# Antibody mutations against precorrin-2 dehydrogenase

The target is precorrin-2 dehydrogenase from Pseudomonadota, possibly just one domain of it.

Target sequence: MDHLPIFCQLRDRDCLIVGGGDVAERKARLLLEAGARLTVNALTFIPQFTVWANEGMLTLVEGPFDETLLDSCWLAIAGRSQPLTTIPSGDRSH

Starting antibody Fv: VH: QVHLQQSGAELLRPGTSVKMSCKASGYTSKYTYIGWTKQRPGHGLEWIGDIDPEYGYTNYNEKFKGKATLTADKSSSTAYMQFSSLTSEDSAIYYCARKYVAVGKGPIYDYWGQGTSVTVSS VL: DIILTQDELSNPVTSGESVSISCRSSKSVEGKGGRQLLNWFLQRPGQSPQLLIYLASNRYSGVSDRFSGSGSGTDFTLEISRVKAEDVGVYYCQQSLGGLVTFGGGTKLEIK

A model of the two together, with the target as the first chain:
């Protein structure tokens, strides 16, 4: 058994998700249900995130991973299927 | 730079309908809504609704459900508002405004069109 | 059903003085995570509204530091220091809780 289950009190705690896809959406839904103060940072977001942001349920930060967001959070979660071992480049010419 | 250009003034008869436009430029429509407000002469601002021009999601003030119809054409970056069954109470200036939801601090209405004047005469 | 109430200013303001504009909400405008979903706008005569303050206390880019916002829950205040002729117009508070927007009735600022 290589997992340790924990109980987290997240109500009104600052939480960060890095990623804006389907995995991030499922994690965001759980954190919102727990009452977390949620910020989501990603290069792109699936539509559900814009609905939540418009409703005032969470805050979106469009762009590459911004490490300064870690300075104000209790918990940071990877919103992808693989570990957060590399940070996407911030240079996005379009 | 962000710019919202609204269609020109309308003079209409009661019982008819009107469709006004709001053409957006200077930004991509991702993570935005176009909101619409009404301002009668001598009155304040009254929110009608908004639309996500990318995905078509709409929110309406309950007062305007059935009266206003919001649509958008992503390919031309243009949002539309149609009012039906016009009365003299619909005479007003109608503004569109961009709401950006990915600013990092919450949604803001940061850019406004110049307004479309609608006059409903007898 | 959130109603925003703004009081009228009783008299025109003397140029160079400070003024406070109030906005009272019928229900809390605090969103998830404690954010105060209340904004302030100025509409100068003959112009479109322009954003001044968002989330109760944050000045929008390019807005003079003579403007400041404060408050939480149901009671909010916009402060304008050293009032200038360019500040003449109508000030509106606006809330967006749940993606449904309402505006206050407006507070007219005049200079004598």
């Amino acid at each position: 058994m290589d997992h340790l289950p924990i109980f987290c009190q997240l109500r009104d705690r600052d939480c960060l998700i890095v990623g804006g896809g389907d995995v991030a959406e499922r994690k965001a839904r759980l954190l919102l249900e727990a009452g977390a103060r949620l910020t989501v940072n990603a290069l792109t977001f699936i539509p559900q995130f814009t609905v939540w942001a418009n409703e005032g349920m969470l805050t979106l930060v469009e762009g590459p991973f911004d490490e300064t967001l870690l300075d104000s959070c209790w918990l940071a979660i990877a919103g992808r299927s693989q570990p957060l071992t590399t940070i996407p480049s911030g240079d996005r010419s379009h | 730079q962000v710019h919202l250009q609204q269609s020109g003034a309308e003079l209409l008869r009661p019982g008819t309908s009107v469709k006004m436009s709001c053409k957006a430029s200077g930004y991509t429509s991702k993570y935005t809504y176009i909101g619409w407000t009404k301002q009668r002469p001598g009155h304040g601002l009254e929110w009608i609704g908004d639309i996500d021009p990318e995905y078509g999601y709409t929110n309406y003030n309950e007062k305007f459900k059935g009266k206003a119809t919001l649509t958008a054409d992503k390919s031309s970056s243009t949002a539309y508002m149609q009012f039906s069954s016009l009365t003299s109470e619909d005479s007003a200036i109608y503004y569109c405004a961009r709401k950006y939801v990915a600013v990092g601090k919450g949604p803001i209405y940061d850019y406004w069109g110049q307004g479309t004047s609608v006059t409903v005469s007898s | 059903d959130i109603i925003l109430t703004q009081d009228e200013l009783s008299n025109p303001v003397t140029s160079g003085e400070s003024v406070s504009i109030s906005c009272r909400s019928s229900k809390s405008v605090e969103g998830k995570g404690g954010r105060q979903l209340l904004n302030w706008f100025l509409q100068r005569p003959g112009q479109s509204p322009q954003l001044l303050i968002y989330l109760a206390s944050n000045r929008y880019s390019g807005v003079s530091d003579r403007f400041s916002g404060s408050g939480s829950g149901t009671d909010f205040t916009l402060e304008i220091s050293r009032v200038k002729a360019e500040d003449v117009g109508v000030y509106y508070c606006q809330q967006s809780l749940g993606g449904l927007v309402t505006f206050g009735g407006g507070t007219k600022l005049e200079i004598k």

All structures and outcomes here are computed, with no laboratory assay behind them. Numbering runs sequentially along each chain. Antibody residues are marked heavy or light; all others belong to the target.

In the starting design, heavy Y31, Y33, Y55 and Y57 lie along the target from T44 through the helix bearing P47, T50, V51 and N54. The third heavy-chain loop reaches from that helix to the strand carrying L60 and E62. The light chain meets E55, G56, M57, T59 and R37. Each variant is built on and compared with the incumbent, the best design so far.

## Heavy P107T + light G33E

Problem: What do two polar replacements do to the starting design?

Solution: The pair is computed to be strongly unfavorable. Heavy P107 originally grazes A53 and N54, and the light G33 backbone hydrogen-bonds to R37. The variant cannot be placed reliably, so contacts offer no explanation.

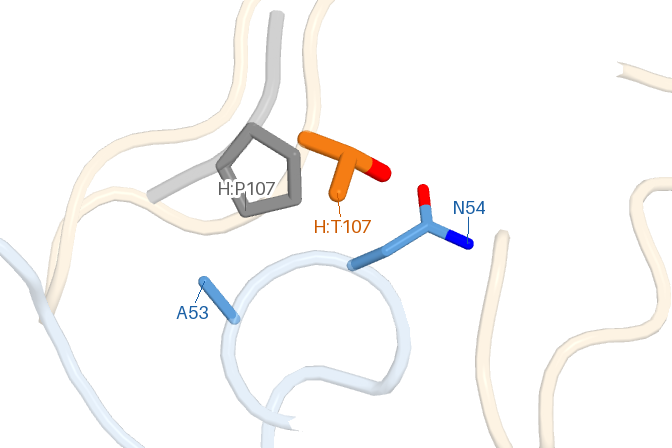
Heavy P107T near target A53 and N54, overlaid on the earlier pose, with the old side chain gray, the new one orange and target residues blue. Dashes in these pictures mark polar contacts in a single prediction; the text follows the consensus of the predictions, so the two can differ.

## Heavy Y55R + light G31Q

Problem: How do arginine and glutamine fare here?

Solution: This variant is a far poorer predicted binder, with no trustworthy placement. In the incumbent, heavy Y55 rests against P47 and light G31 skims G56. Arginine may suit the nonpolar proline less well than an aromatic ring does, though the glutamine could also be responsible.

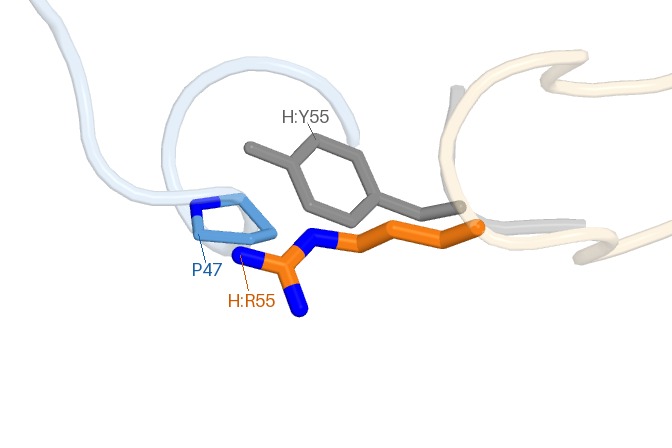
Heavy Y55R beside target P47, overlaid on the earlier pose.

## Heavy D50E + Y100W, light L37I + L97Y

Problem: What follows from three larger side chains and a leucine isomer?

Solution: The combination is computed to be very unfavorable. Before mutation, heavy Y100 hydrogen-bonds to E62 and light L37 lies against G56, while heavy D50 and light L97 brush N54 and E55, respectively. Crowding is possible, but the new complex is too uncertain to show it.

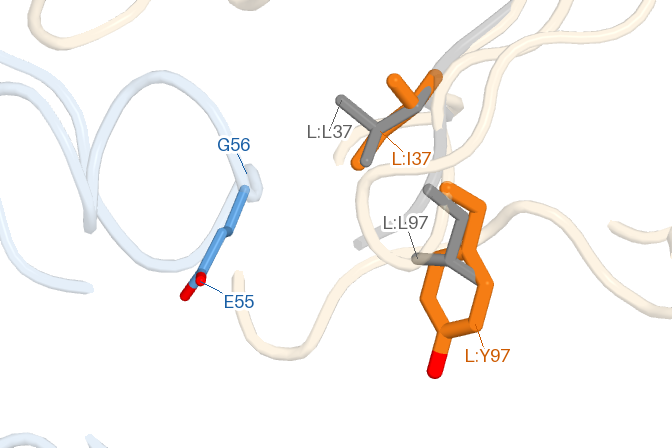
Light L37I and L97Y near target E55 and G56, overlaid on the earlier pose.

## Heavy Y57E + Y100L

Problem: What happens when these two tyrosines are replaced?

Solution: The result is a better predicted binder and becomes the incumbent. Heavy E57 only grazes V51, where tyrosine covered P47 and V51, and heavy L100 gives up the hydrogen bond to E62. However, heavy S29 now bonds to E62, and heavy V103 pairs backbones with L60. The gain may come from better seating along this strand.

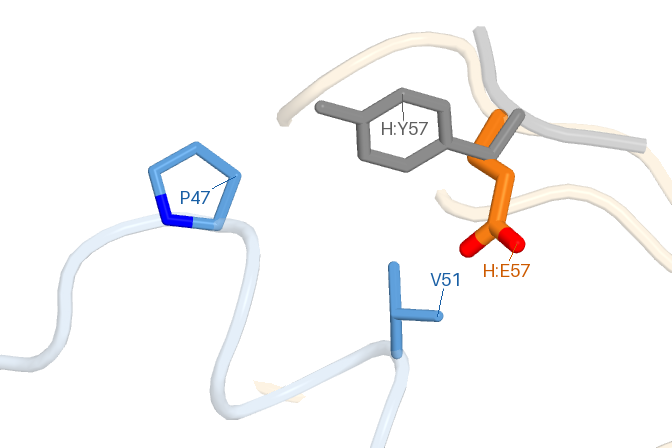
Heavy Y57E beside target P47 and V51.

## Heavy S29R + E57P, light G98A

Problem: How does the new incumbent respond to this trio?

Solution: The change is computed to be unfavorable. Heavy R29 loses serine's hydrogen bond to E62, despite a complementary charge, and heavy P57 loses the slight touch on V51. Light A98 preserves the backbone bond to E55, so the heavy mutations are the likelier cause.

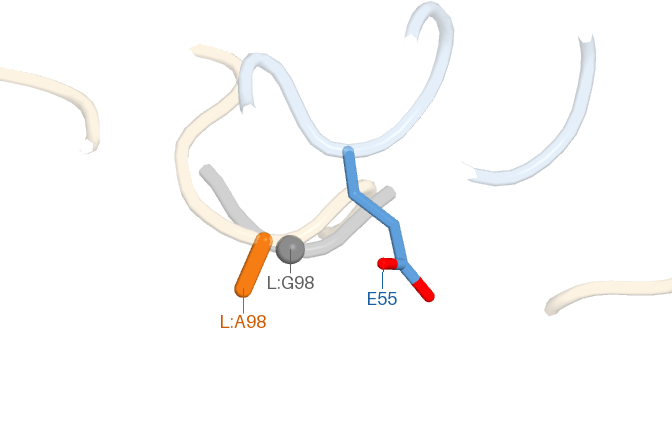
Light G98A beside target E55.

## Heavy D52L, light K32R + L38F

Problem: What do two hydrophobic substitutions and a lysine-to-arginine swap achieve?

Solution: They yield a better predicted binder, and all three carry forward. Heavy L52 nestles against T50, which aspartate hardly reached; leucine plausibly suits the threonine's methyl group. Light R32 retains contact with M57 and adds a hydrogen bond to the target L32 backbone. Light position 38 stays off the interface.

Heavy Y33 and Y55 also gain hydrogen bonds to the backbones of T50 and F45, respectively, while heavy V101 leaves T50. No mutation can take sole credit.

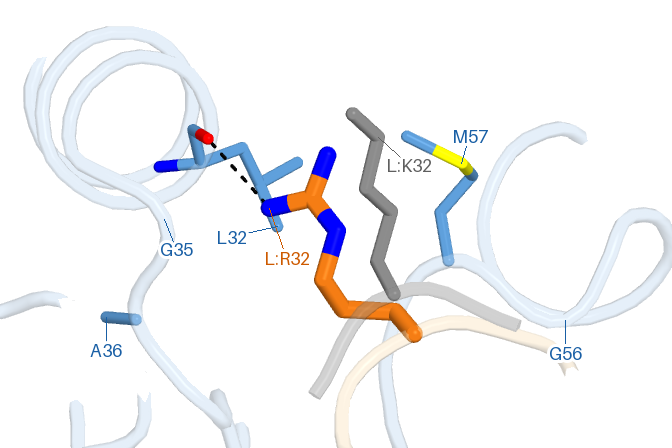
Light K32R among target L32, G35, A36, G56 and M57.

## Heavy T32P + V103K + Y109I, light G33P

Problem: What is the effect of two prolines, a lysine and an isoleucine?

Solution: The set is computed to be favorable and gives a new incumbent. Heavy K103 keeps the backbone bond to L60 and adds a salt bridge to E62. Light P33 presses against R37, replacing glycine's backbone bond. Heavy positions 32 and 109 make no lasting contact before or after.

Light R32 moves from target L32 and M57 to R37 and the L38 backbone, and heavy P107 settles on G56. Charge pairing and stiffer loops may both contribute.

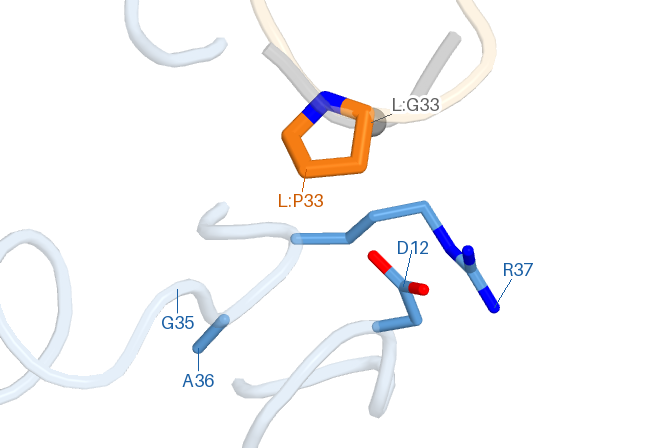
Light G33P near target D12, G35, A36 and R37.

## Heavy Y33S + L52V + Y55L

Problem: How do smaller side chains fare at these three positions?

Solution: They make a much poorer predicted binder. Heavy S33 reaches neither the T50 backbone nor N54, and heavy V52 scarcely meets T50. Heavy L55 touches P47 and T50 but loses I46 and the bond to F45. The heavy K103 salt bridge also disappears. New contacts from heavy K30 to E62 and heavy E57 to P47 apparently cannot compensate.

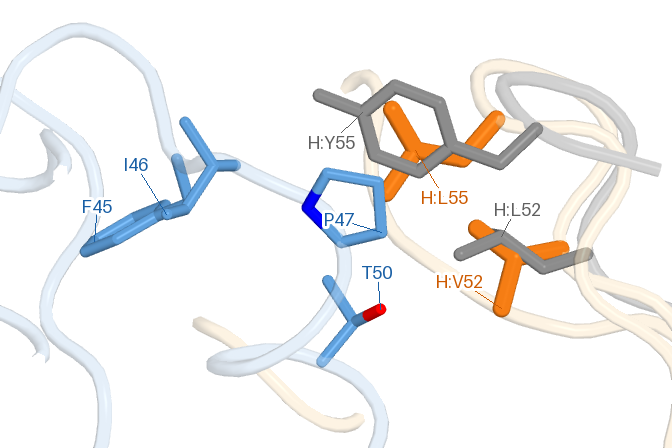
Heavy Y55L and L52V beside target F45, I46, P47 and T50.

## Heavy V101I + light R35Y

Problem: Does this pair shift the balance?

Solution: It is computed to be about neutral, so the incumbent stays. Heavy I101 adds T50 to valine's contacts with A53 and N54. Light Y35 trades a hydrogen bond to T59 for contact with R37. Heavy Y55 gains T50 and light P33 gains a backbone bond to R37, but heavy A102 leaves L60 and the heavy K103 salt bridge breaks. Gains and losses seem to cancel.

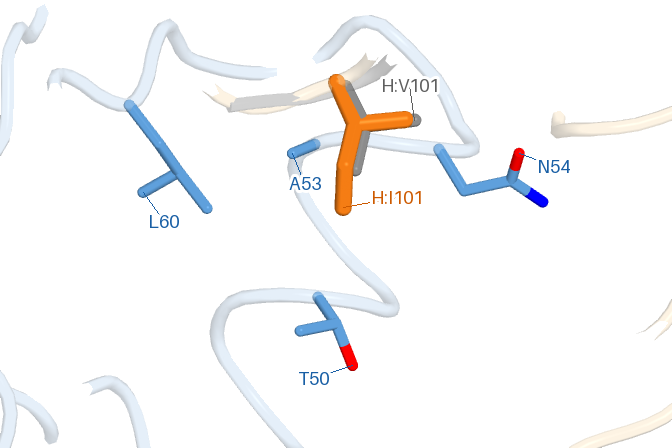
Heavy V101I among target T50, A53, N54 and L60.

## Heavy Y55I + K99Q + G104L, light S96K

Problem: What comes of removing one lysine and adding another, along with two aliphatic substitutions?

Solution: The outcome is computed to be strongly unfavorable. Light K96 forms a hydrogen bond to N54, which serine only skimmed, while heavy Q99 loses one. Heavy I55 keeps P47 but drops F45 and I46. Heavy L104 loses glycine's backbone pairing with L60, perhaps because a side chain does not fit there. Hydrogen bonds from heavy S29 and Y33 vanish too, and scattered new contacts on the helix do not appear to replace them.

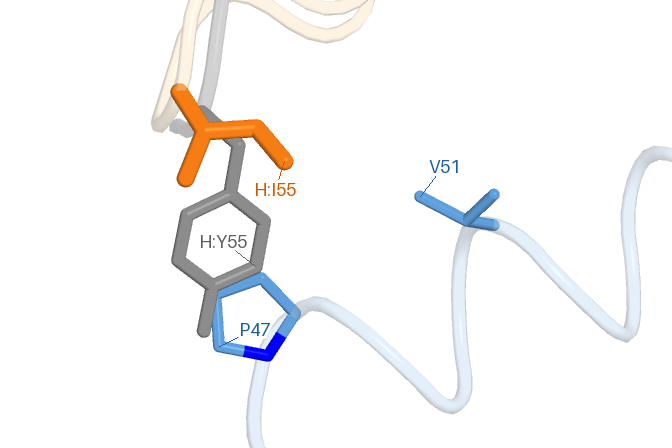
Heavy Y55I near target P47 and V51, with the old binder overlaid on the new pose.

## Heavy Y55F + E57D + A102G, light R32D

Problem: What do three trimmed side chains and a charge reversal do?

Solution: The variant is a poorer predicted binder. Heavy F55 still covers I46 and P47 but, lacking the hydroxyl, loses the F45 bond. Heavy D57 misses the hydrogen bond that the incumbent's glutamate makes to T50. Heavy G102 keeps a backbone bond to E62 but loses L60, and the heavy K103 salt bridge goes.

Light D32 removes a like-charge pairing with R37 and retains the backbone bond to G56. Yet it forfeits arginine's hydrogen bonds to T39, T59 and the L38 backbone, suggesting that reach may matter more than charge here.

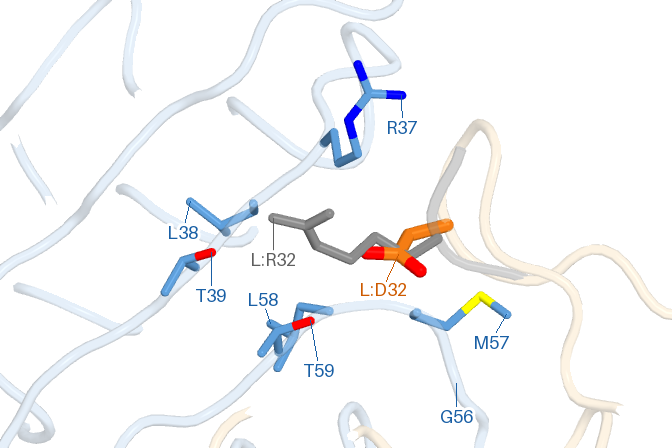
Light R32D among target R37, L38, T39 and G56 through T59.

## Heavy S29R + L52N + Y55W + P107Q

Problem: How does the heavy chain take these four substitutions?

Solution: Together they are computed to be highly unfavorable. The replaced residues contact E62, T50, F45 through P47, and G56, respectively. With no dependable model of the new complex, the cause cannot be located.

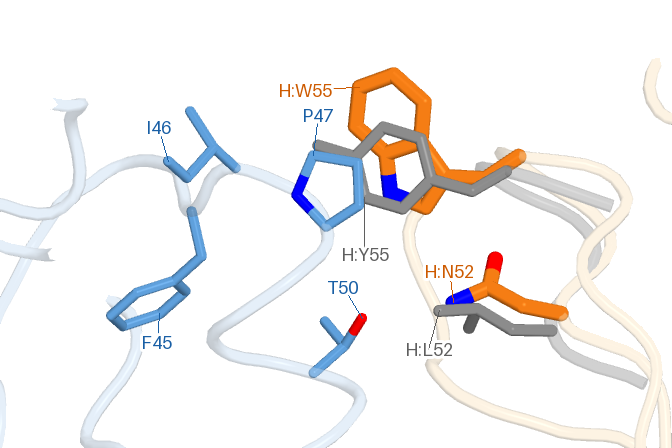
Heavy Y55W and L52N near target F45, I46, P47 and T50, overlaid on the earlier pose.

## Heavy L52T + A102K, light P33Q

Problem: What happens when three nonpolar residues become polar or charged?

Solution: A far poorer predicted binder results. Heavy K102 gains a salt bridge to E62, though it leaves L60. Light Q33 keeps proline's contact with R37 and adds hydrogen bonds to T59 and the L38 backbone. But heavy T52 loses T50, heavy S29 loses E62, and heavy Y31 loses T44 and its bond to F45. The local gains seem to be outweighed by loosening near the start of the helix.

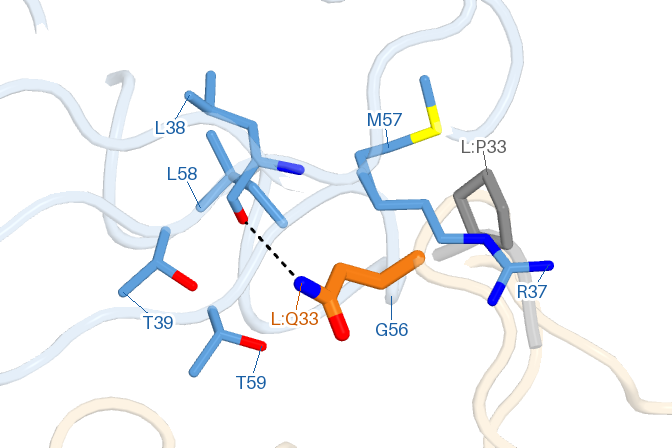
Light P33Q among target R37, L38, T39 and G56 through T59.

## Heavy Y31M + Y33H

Problem: How do methionine and histidine compare with these tyrosines?

Solution: The exchange is computed to be very unfavorable and leaves the placement unresolved. In the incumbent, heavy Y31 touches T44, F45, T50 and E62 and bonds to the F45 backbone. Heavy Y33 lies against N54 and bonds to the T50 backbone. Neither replacement is likely to match tyrosine's combination of broad ring and distant hydroxyl.

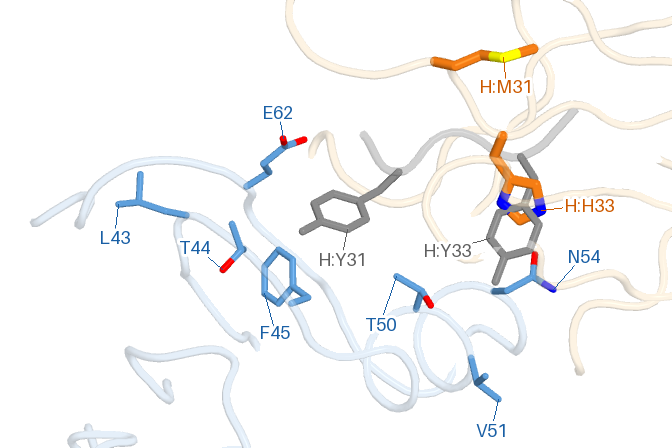
Heavy Y31M and Y33H near target L43, T44, F45, T50, V51, N54 and E62, overlaid on the earlier pose.

## Heavy Y55D + K99Q, light R32K + P33G

Problem: What if two light positions revert while two heavy positions change?

Solution: This is a much poorer predicted binder. The mutations remove heavy Y55 from F45 through P47, heavy K99 from N54, and light R32 and P33 from around R37. No credible complex emerges, so their separate effects are unknown.

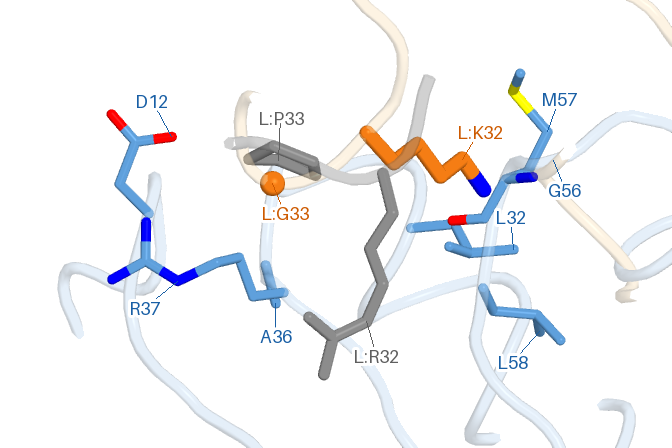
Light R32K and P33G near target D12, L32, A36, R37, G56, M57 and L58, overlaid on the earlier pose.

## Heavy Y55F, light R35P + G99L

Problem: How does phenylalanine fare alongside these two light mutations?

Solution: The trio is computed to be strongly unfavorable. Heavy F55 holds only P47, and light P35 loses the hydrogen bond to T59. Light L99 leans on E55, which glycine only brushed. Light R32 shifts from R37 toward the similarly charged R11, heavy P107 leaves G56, and the heavy K103 salt bridge breaks. These spreading changes suggest a disturbed fit.

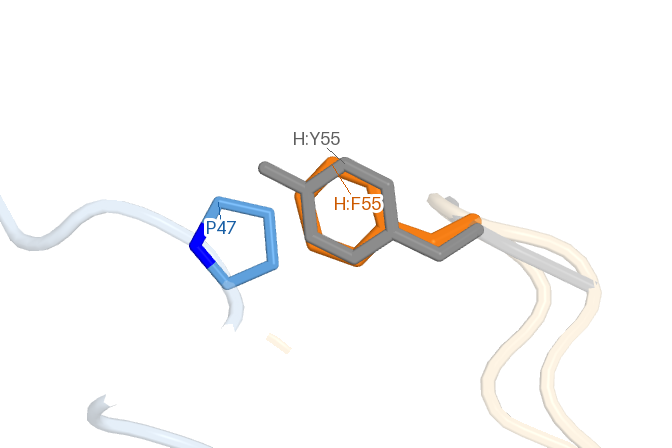
Heavy Y55F beside target P47, with the old binder overlaid on the new pose.

## The best design

The best design carries heavy T32P + D52L + Y57E + Y100L + V103K + Y109I and light K32R + G33P + L38F. It is a far better predicted binder than the start, with a confidently modelled interface.

Final sequence: VH: QVHLQQSGAELLRPGTSVKMSCKASGYTSKYPYIGWTKQRPGHGLEWIGDILPEYGETNYNEKFKGKATLTADKSSSTAYMQFSSLTSEDSAIYYCARKLVAKGKGPIIDYWGQGTSVTVSS VL: DIILTQDELSNPVTSGESVSISCRSSKSVEGRPGRQLFNWFLQRPGQSPQLLIYLASNRYSGVSDRFSGSGSGTDFTLEISRVKAEDVGVYYCQQSLGGLVTFGGGTKLEIK

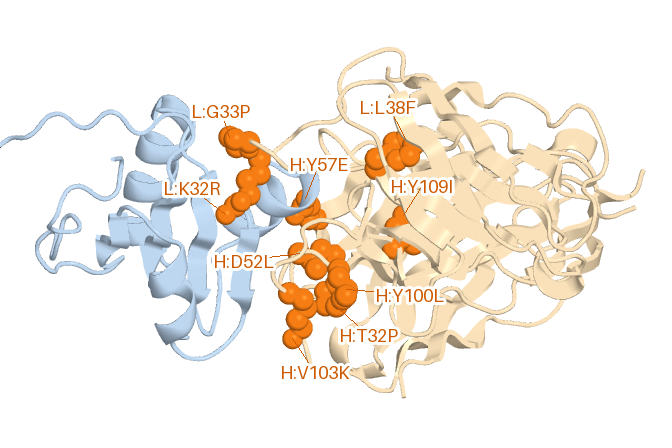
The whole final complex, with the target pale blue, the binder pale orange and side chains that differ from the start as orange spheres.

## What this target wants

Because mutations always come in groups, these preferences are inferences. From T44 to N54, the predictions favor tyrosines at heavy 31, 33 and 55, which both cover the surface and bond to the target backbone. Every variant replacing one of them fares worse. Leucine at heavy 52 and glutamate at heavy 57 reach T50, while lysine at heavy 99 and valine or isoleucine at heavy 101 meet N54.

Along L60 and E62, the predictions favor backbone pairing by heavy 102 to 104, with alanine at 102 and glycine at 104, plus serine at heavy 29. Lysine at heavy 103 adds a salt bridge, although one variant loses it at no net cost.

Around R37 and G56 to T59, they favor arginine at light 32 and prolines at light 33 and heavy 107. Light L37 against G56 and the light G98 backbone bond to E55 complete the interface.

The predictions argue against shortening the side chains that reach the helix, choosing residues by charge alone, and adding contacts in one place at the expense of the tyrosine and backbone hydrogen bonds.